Designing a minibinder for a general stress protein

The site on this target, a general stress protein from Bacteroidota, mixes aromatic and aliphatic side chains with polar and charged ones. The chemical problem for a 69-residue helical binder is to cover the oily surface while leaving polar groups a partner or access to water. All structures and outcomes here come from computational prediction, and none is measured in a lab.

Target: MGDIQNLSDKDAIKKMQELGSGETCLFCTFGEGEDEDLQFRPMSTLAIDDNGHCWFFSDRRSAKDEQIDEYNKVYLLYSNPGKQNYMAIEGSAIVSRDQAKIDELWNPIAKAWFKDGKDDPYISVIEVTPHKAHYWDTKHGKMISFLKILAAAVTGKTMDDGVEGKLQVP

Starting binder: DDILDKLFKKIINGEMTIKELIKALKEYGYTPEEVMKALEKFLEKNGYDSEKNQILSAIILLVIIRLSR

Predicted starting complex, target first:
Amino acid sequence: MGDIQNLSDKDAIKKMQELGSGETCLFCTFGEGEDEDLQFRPMSTLAIDDNGHCWFFSDRRSAKDEQIDEYNKVYLLYSNPGKQNYMAIEGSAIVSRDQAKIDELWNPIAKAWFKDGKDDPYISVIEVTPHKAHYWDTKHGKMISFLKILAAAVTGKTMDDGVEGKLQVP
Amino acid sequence: DDILDKLFKKIINGEMTIKELIKALKEYGYTPEEVMKALEKFLEKNGYDSEKNQILSAIILLVIIRLSR
Repeated sequence: MGDIQNLSDKDAIKKMQELGSGETCLFCTFGEGEDEDLQFRPMSTLAIDDNGHCWFFSDRRSAKDEQIDEYNKVYLLYSNPGKQNYMAIEGSAIVSRDQAKIDELWNPIAKAWFKDGKDDPYISVIEVTPHKAHYWDTKHGKMISFLKILAAAVTGKTMDDGVEGKLQVP
Repeated sequence: DDILDKLFKKIINGEMTIKELIKALKEYGYTPEEVMKALEKFLEKNGYDSEKNQILSAIILLVIIRLSR
């Protein structure tokens, strides 16, 4: 069943925001060869909004934007080894050039990457729609998987997943 | 854990691909929980800077997700 709104999606989104919003992640993109074409790089998470969508700036000429156009599956990997907690978000990405969104998300840290400012013609926005989130709290010996299904409007996929994995430990 | 420590060193040094690491972990029979516990001990012992620790641990997250599939 693909009804994320009736389960713990609100709690999952809160956790995603706690661990990911404003944080650097390892952003993983795939080509048609999947693991054979895997590329990754650190990226700043501009925001994880109240719908769980994760927002990034990118360069539309980059290999990652090209890989996303070819195969939109991405992984966002957040790790806090000092705090012994970790999160992985599996999602689908869309690359766009929405000036209103660029203006909304712009911040001084982005200036280090886009020296011509928010009017740089090569800025792109990546919106990641989450499909699954995994959370590990190894300090308390817990691994918890949150299975979150959002409707993927672009490809016509059926997003039916009635599985929510929790690994409860003492 | 000498085996996992060696694998972690190889992946962070670029001497092993993620596909090869997944295969090795399957061959040795490690669980995701075992890998994460060993990773945290490895990071404490080896004193990498926070960027390398974050990158290595993030790569290992990807690996254990793929290992579980």

Every swap is in the binder. Each mutant is built on and compared with the parent sequence, the best design so far.

Q: Would the binder be expected to bind better or worse after E33I?

A: Neither, it should be similar. In helix 3, E33 only grazes target M143, while isoleucine rests against it. The added oily contact brings no evident gain, and the parent sequence stays.

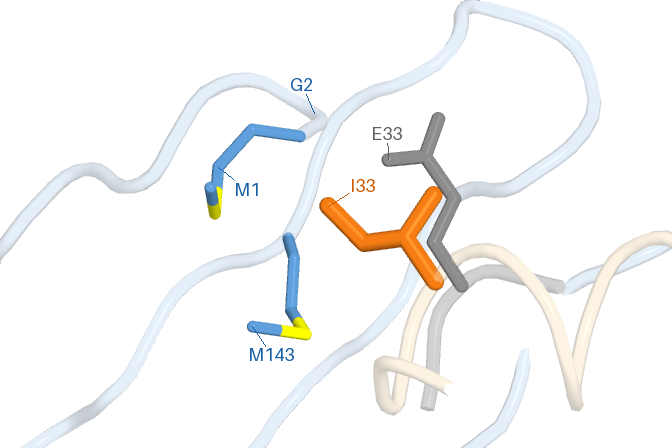
E33I near target M143, with the old side chain gray, the new one orange and target residues blue. Throughout, dashed lines are the polar contacts of just the one model drawn; the text counts only contacts that most of the models share.

Q: How does the mutant with M36F and L61H fare in the prediction?

A: It fares far worse. In the parent sequence, M36 in helix 3 touches target Y86 and T138, and L61 in helix 4 touches target L77, Y86 and W136. The mutant has no reliable placement on the target. A rigid phenylalanine or a polar histidine could each disturb this patch, so the blame cannot be divided.

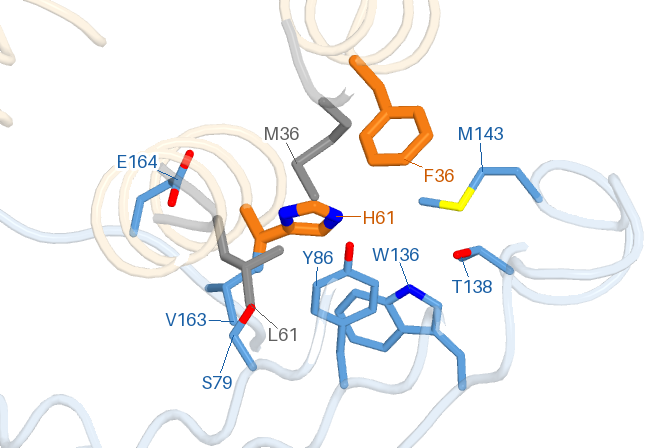
M36F and L61H near target Y86, W136 and T138.

Q: How does L61A change predicted affinity?

A: It probably lowers it sharply. Again the binder cannot be placed with confidence. Alanine is presumably too short to fill the space among target L77, Y86 and W136. Together with the histidine mutant, this suggests a need for nonpolar bulk.

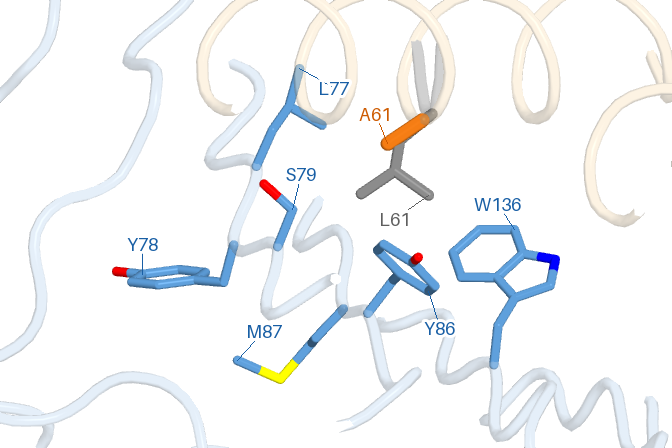
L61A laid onto the parent sequence's pose, near target L77, Y86 and W136.

Q: What is the predicted binding outcome of E33Q?

A: Essentially unchanged binding, so the parent sequence stays. Glutamine lies closer against target M143 than glutamate does, while binder E40 loses its hydrogen bond and packing with target Y86. Position 33 appears to accept charged, neutral polar and oily side chains alike.

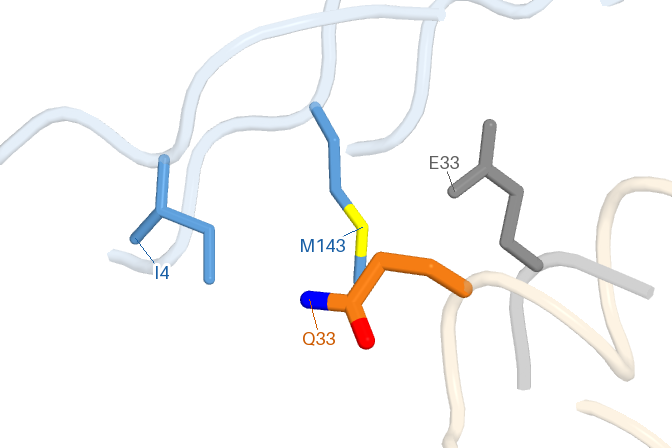
E33Q near target I4 and M143.

Q: Should binding be better or worse after I65N?

A: Far worse, the prediction says. I65 in helix 4 sits against target Y75, A88 and H134, whereas the asparagine mutant finds no dependable pose. Burying an amide without good hydrogen-bond partners is a likely cost.

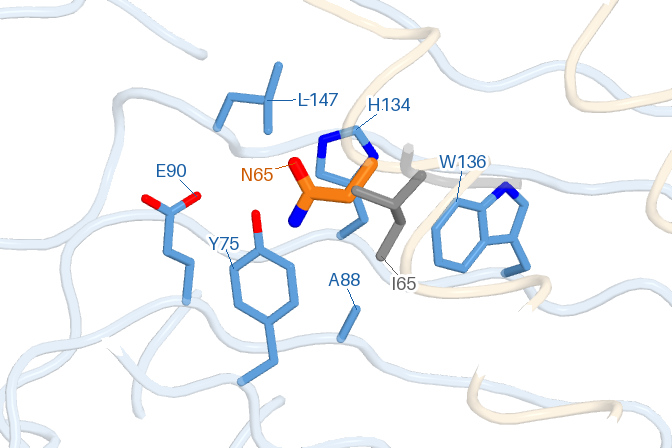
I65N near target Y75, A88 and H134.

Q: How is the mutant with A58L and I59V expected to fare?

A: It fares worse. In helix 4, A58 touches target L26, and leucine reaches target S79 as well. I59 brushes target F40, but valine keeps no consistent contact. Crowding at 58 or the shorter reach at 59 could be responsible.

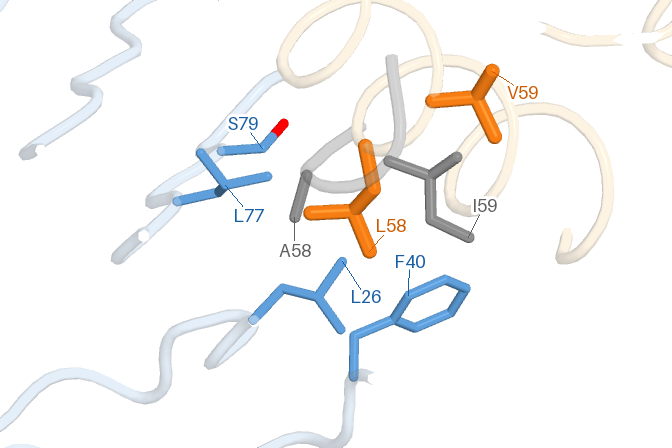
A58L and I59V near target L26, F40 and S79.

Q: How do Q54R and A58V change modelled affinity?

A: They probably lower it. Q54 in helix 4 skims target T24 and S79, while arginine skims target P81. Valine at 58 keeps the contact with target L26, and binder R69 loses its salt bridge to target E90. Both mutants that enlarge 58 lose ground, hinting at limited room, though each carries a second swap.

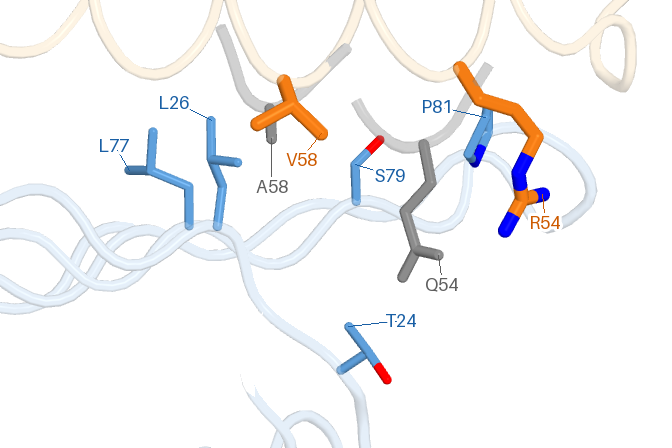
Q54R and A58V near target T24, L26, S79 and P81.

Q: What binding outcome is predicted for Q54K with I65V?

A: Improved binding, and both swaps enter the parent sequence. Lysine replaces glutamine's glancing contacts with packing against target P81. Valine keeps target Y75 and H134 and trades A88 for E90, while binder R66 gains packing on target Y75. A slightly smaller nonpolar residue may let the helix settle, but neither swap is tested alone.

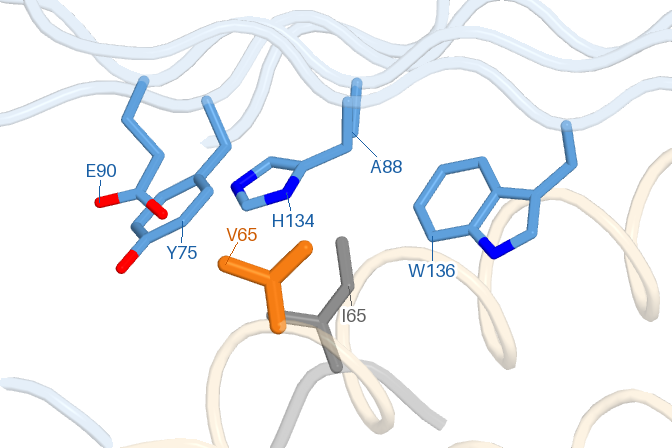
I65V near target Y75, A88, E90 and H134.

Q: Is binding predicted to be better or worse after P32F?

A: Much worse. P32 in helix 3 has no lasting target contact. Phenylalanine meets target W136, but binder M36 loses its own contact with that ring. The newcomer may displace a more useful partner, or proline may help shape the helix.

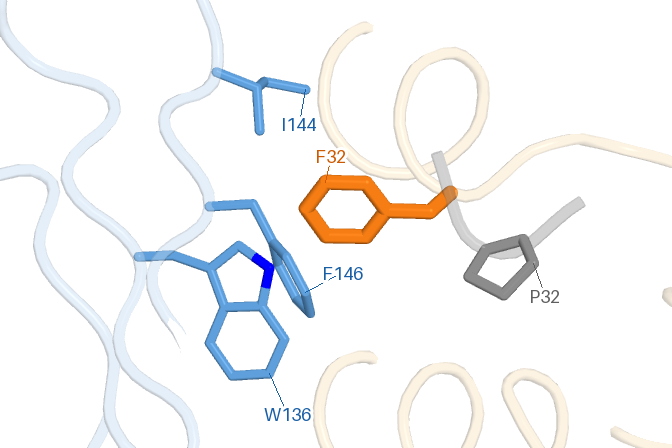
P32F near target W136, I144 and F146.

Q: How does the mutant with I18L and E40S fare in the model?

A: It fares worse. I18 in helix 2 lies against target L38 and F40, while leucine scarcely reaches L38. Serine in helix 3 keeps E40's hydrogen bond to target T138 but loses the packing there and the bond to target Q84. Binder K19, K54 and L62 also shed contacts, suggesting a general loosening that cannot be assigned to either swap.

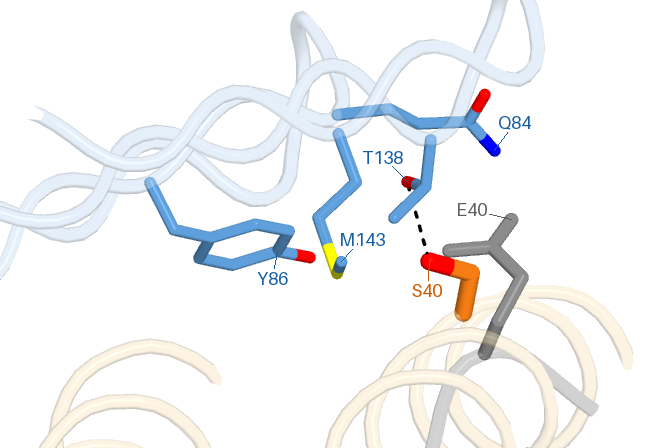
E40S near target Q84, Y86 and T138.

Q: What does M36D do to predicted affinity?

A: It probably lowers it greatly. M36 now nestles against target W136, T138 and M143, and with aspartate no trustworthy pose emerges. A short, charged side chain would be costly to bury where flexible, nonpolar methionine fits.

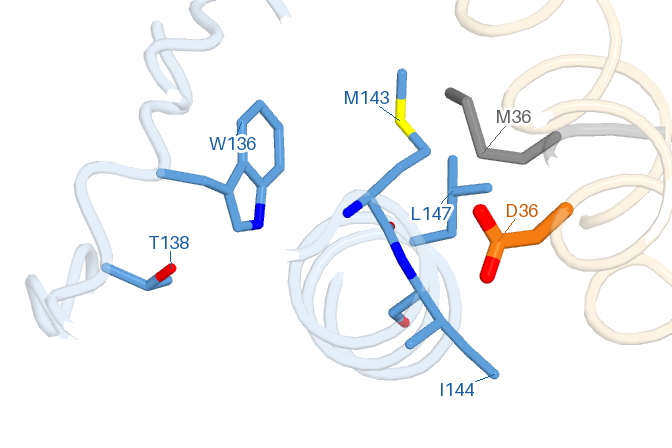
M36D near target W136, T138 and M143.

Q: How would you characterise the computed outcome of L62F?

A: Improved binding, and the swap joins the parent sequence. L62 in helix 4 touches target L38, Y75 and L77. Phenylalanine keeps these and adds target C28, F30 and F40, apparently filling an aromatic-lined pocket more completely. Nearby contacts rearrange: binder E40 now hydrogen-bonds to target W136 instead of Q84, and binder I18 leaves target L38.

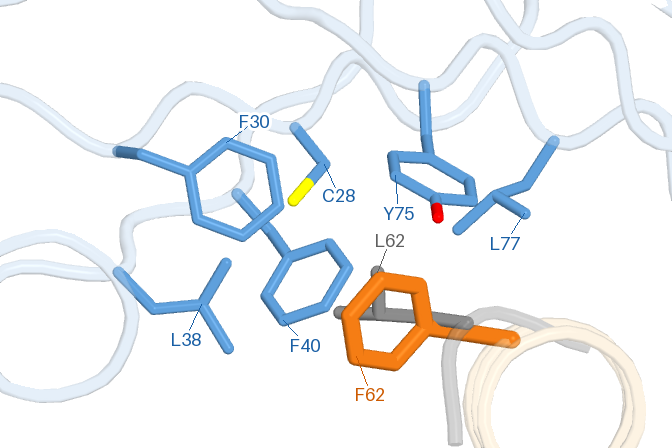
L62F near target C28, F30, L38, F40, Y75 and L77.

Q: Would you expect better or worse binding after E40L?

A: Neither, it should be similar, and the parent sequence keeps glutamate. The hydrogen bond to target W136 gives way to leucine packing on target Y86 and W136. One kind of contact seems to compensate for the other.

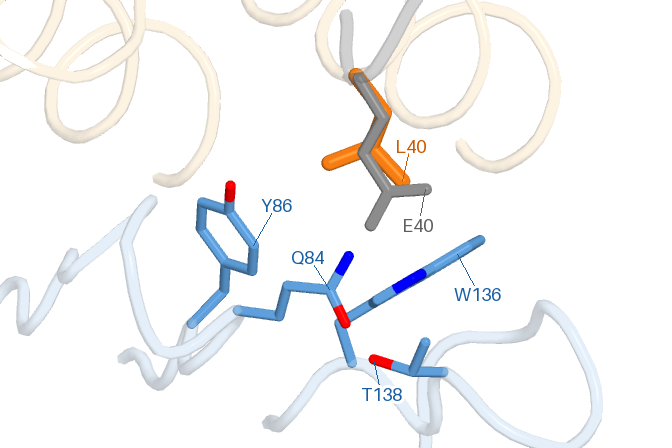
E40L near target Y86 and W136.

Q: How is the mutant with N53Q and V65F predicted to fare?

A: It fares far worse. In helix 4, glutamine firms up N53's faint contact with target P81. V65 here touches target H134, and phenylalanine adds target Y75 and E90. Binder E33 and E40, however, lose their contacts with target W136. The ring may be too bulky to let the binder seat, although N53Q could contribute.

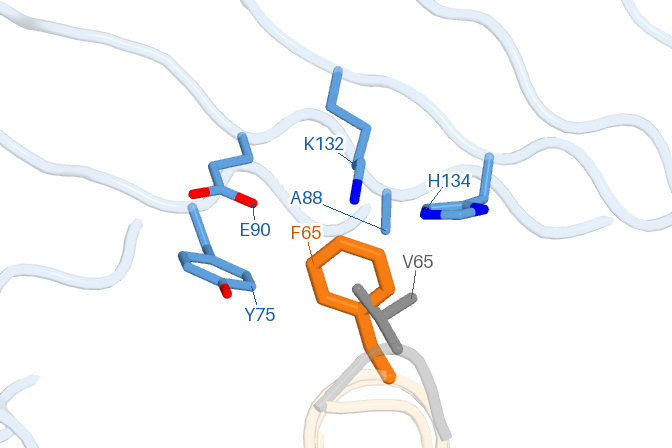
V65F near target Y75, E90 and H134.

Q: How does L43D change the expected affinity?

A: It probably lowers it. L43 in helix 3 only brushes target P81 and Y86, whereas aspartate presses against P81 and hydrogen-bonds to Y86. The pose shifts, and binder E33 and E40 let go of target W136. Losing a leucine that may support the binder's own fold could outweigh the new bond.

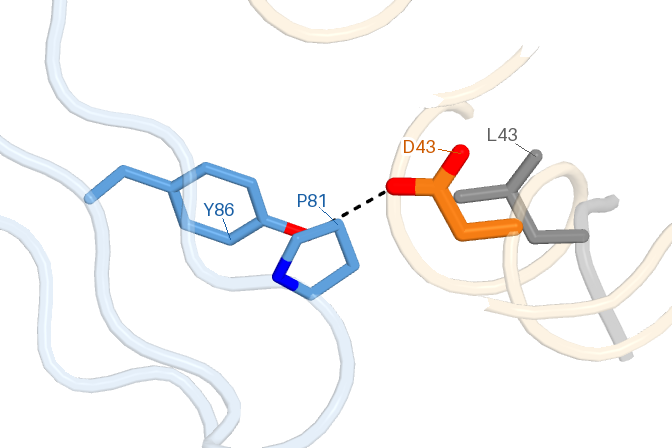
L43D near target P81 and Y86.

Q: What is the modelled binding outcome of I18A?

A: Improved binding, and the swap is kept. Alanine touches target F40, as isoleucine does. Binder K19 gains contact with target D35, and binder M36 and E40 with target T138, while some contacts with target Y86 and W136 go. Less bulk may ease the fit, but the contacts do not clearly explain the gain.

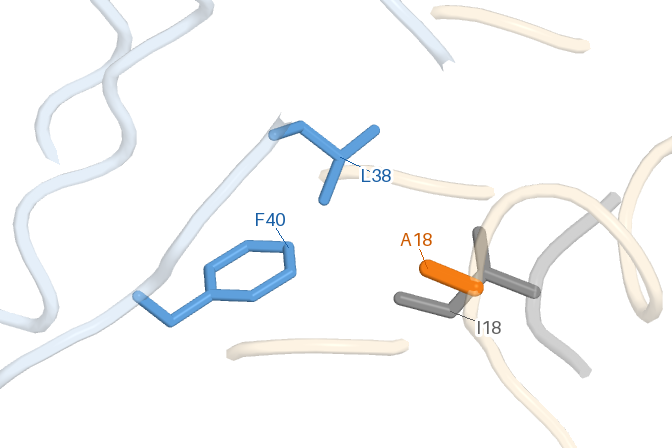
I18A near target L38 and F40.

The best design overall carries I18A, Q54K, L62F and I65V. It is predicted to bind far better than the starting binder, with a confidently modelled interface.

Final binder: DDILDKLFKKIINGEMTAKELIKALKEYGYTPEEVMKALEKFLEKNGYDSEKNKILSAIILFVIVRLSR

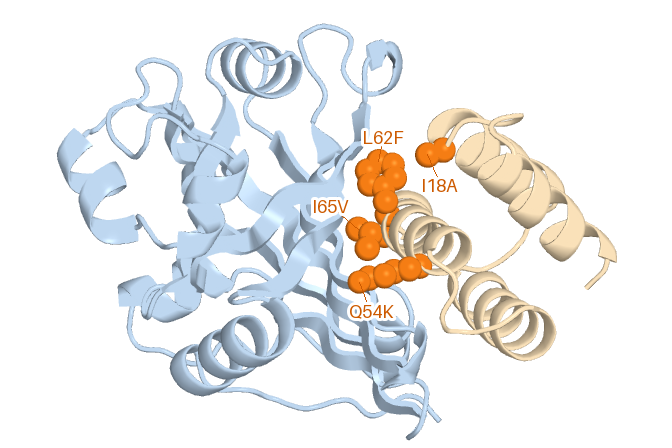
The final complex, with the target pale blue, the binder pale orange and the side chains that differ from the start as orange spheres.

The predictions favor a nonpolar core carried by binder helix 4: leucine at 61 against target Y86 and W136, phenylalanine at 62 in the pocket around target F30, F40 and Y75, and a compact branched residue at 65 against target Y75 and H134. Methionine at binder 36 extends this core to target W136 and T138. Alanine suits binder 18 and, less certainly, 58.

Around the core, the favored design has binder K54 on target P81, binder S57 hydrogen-bonded to target S79, and binder K19 and R66 paired with target E36 and D35, though of these only position 54 is varied. Binder 33 is tolerant, and 40 takes glutamate or leucine.

The predictions argue against shrinking binder 61, placing aspartate at 36 or 43, asparagine at 65 or phenylalanine at 32, and probably against adding bulk at 58 or 65. A new contact seems to help only when the rest of the interface can accommodate it.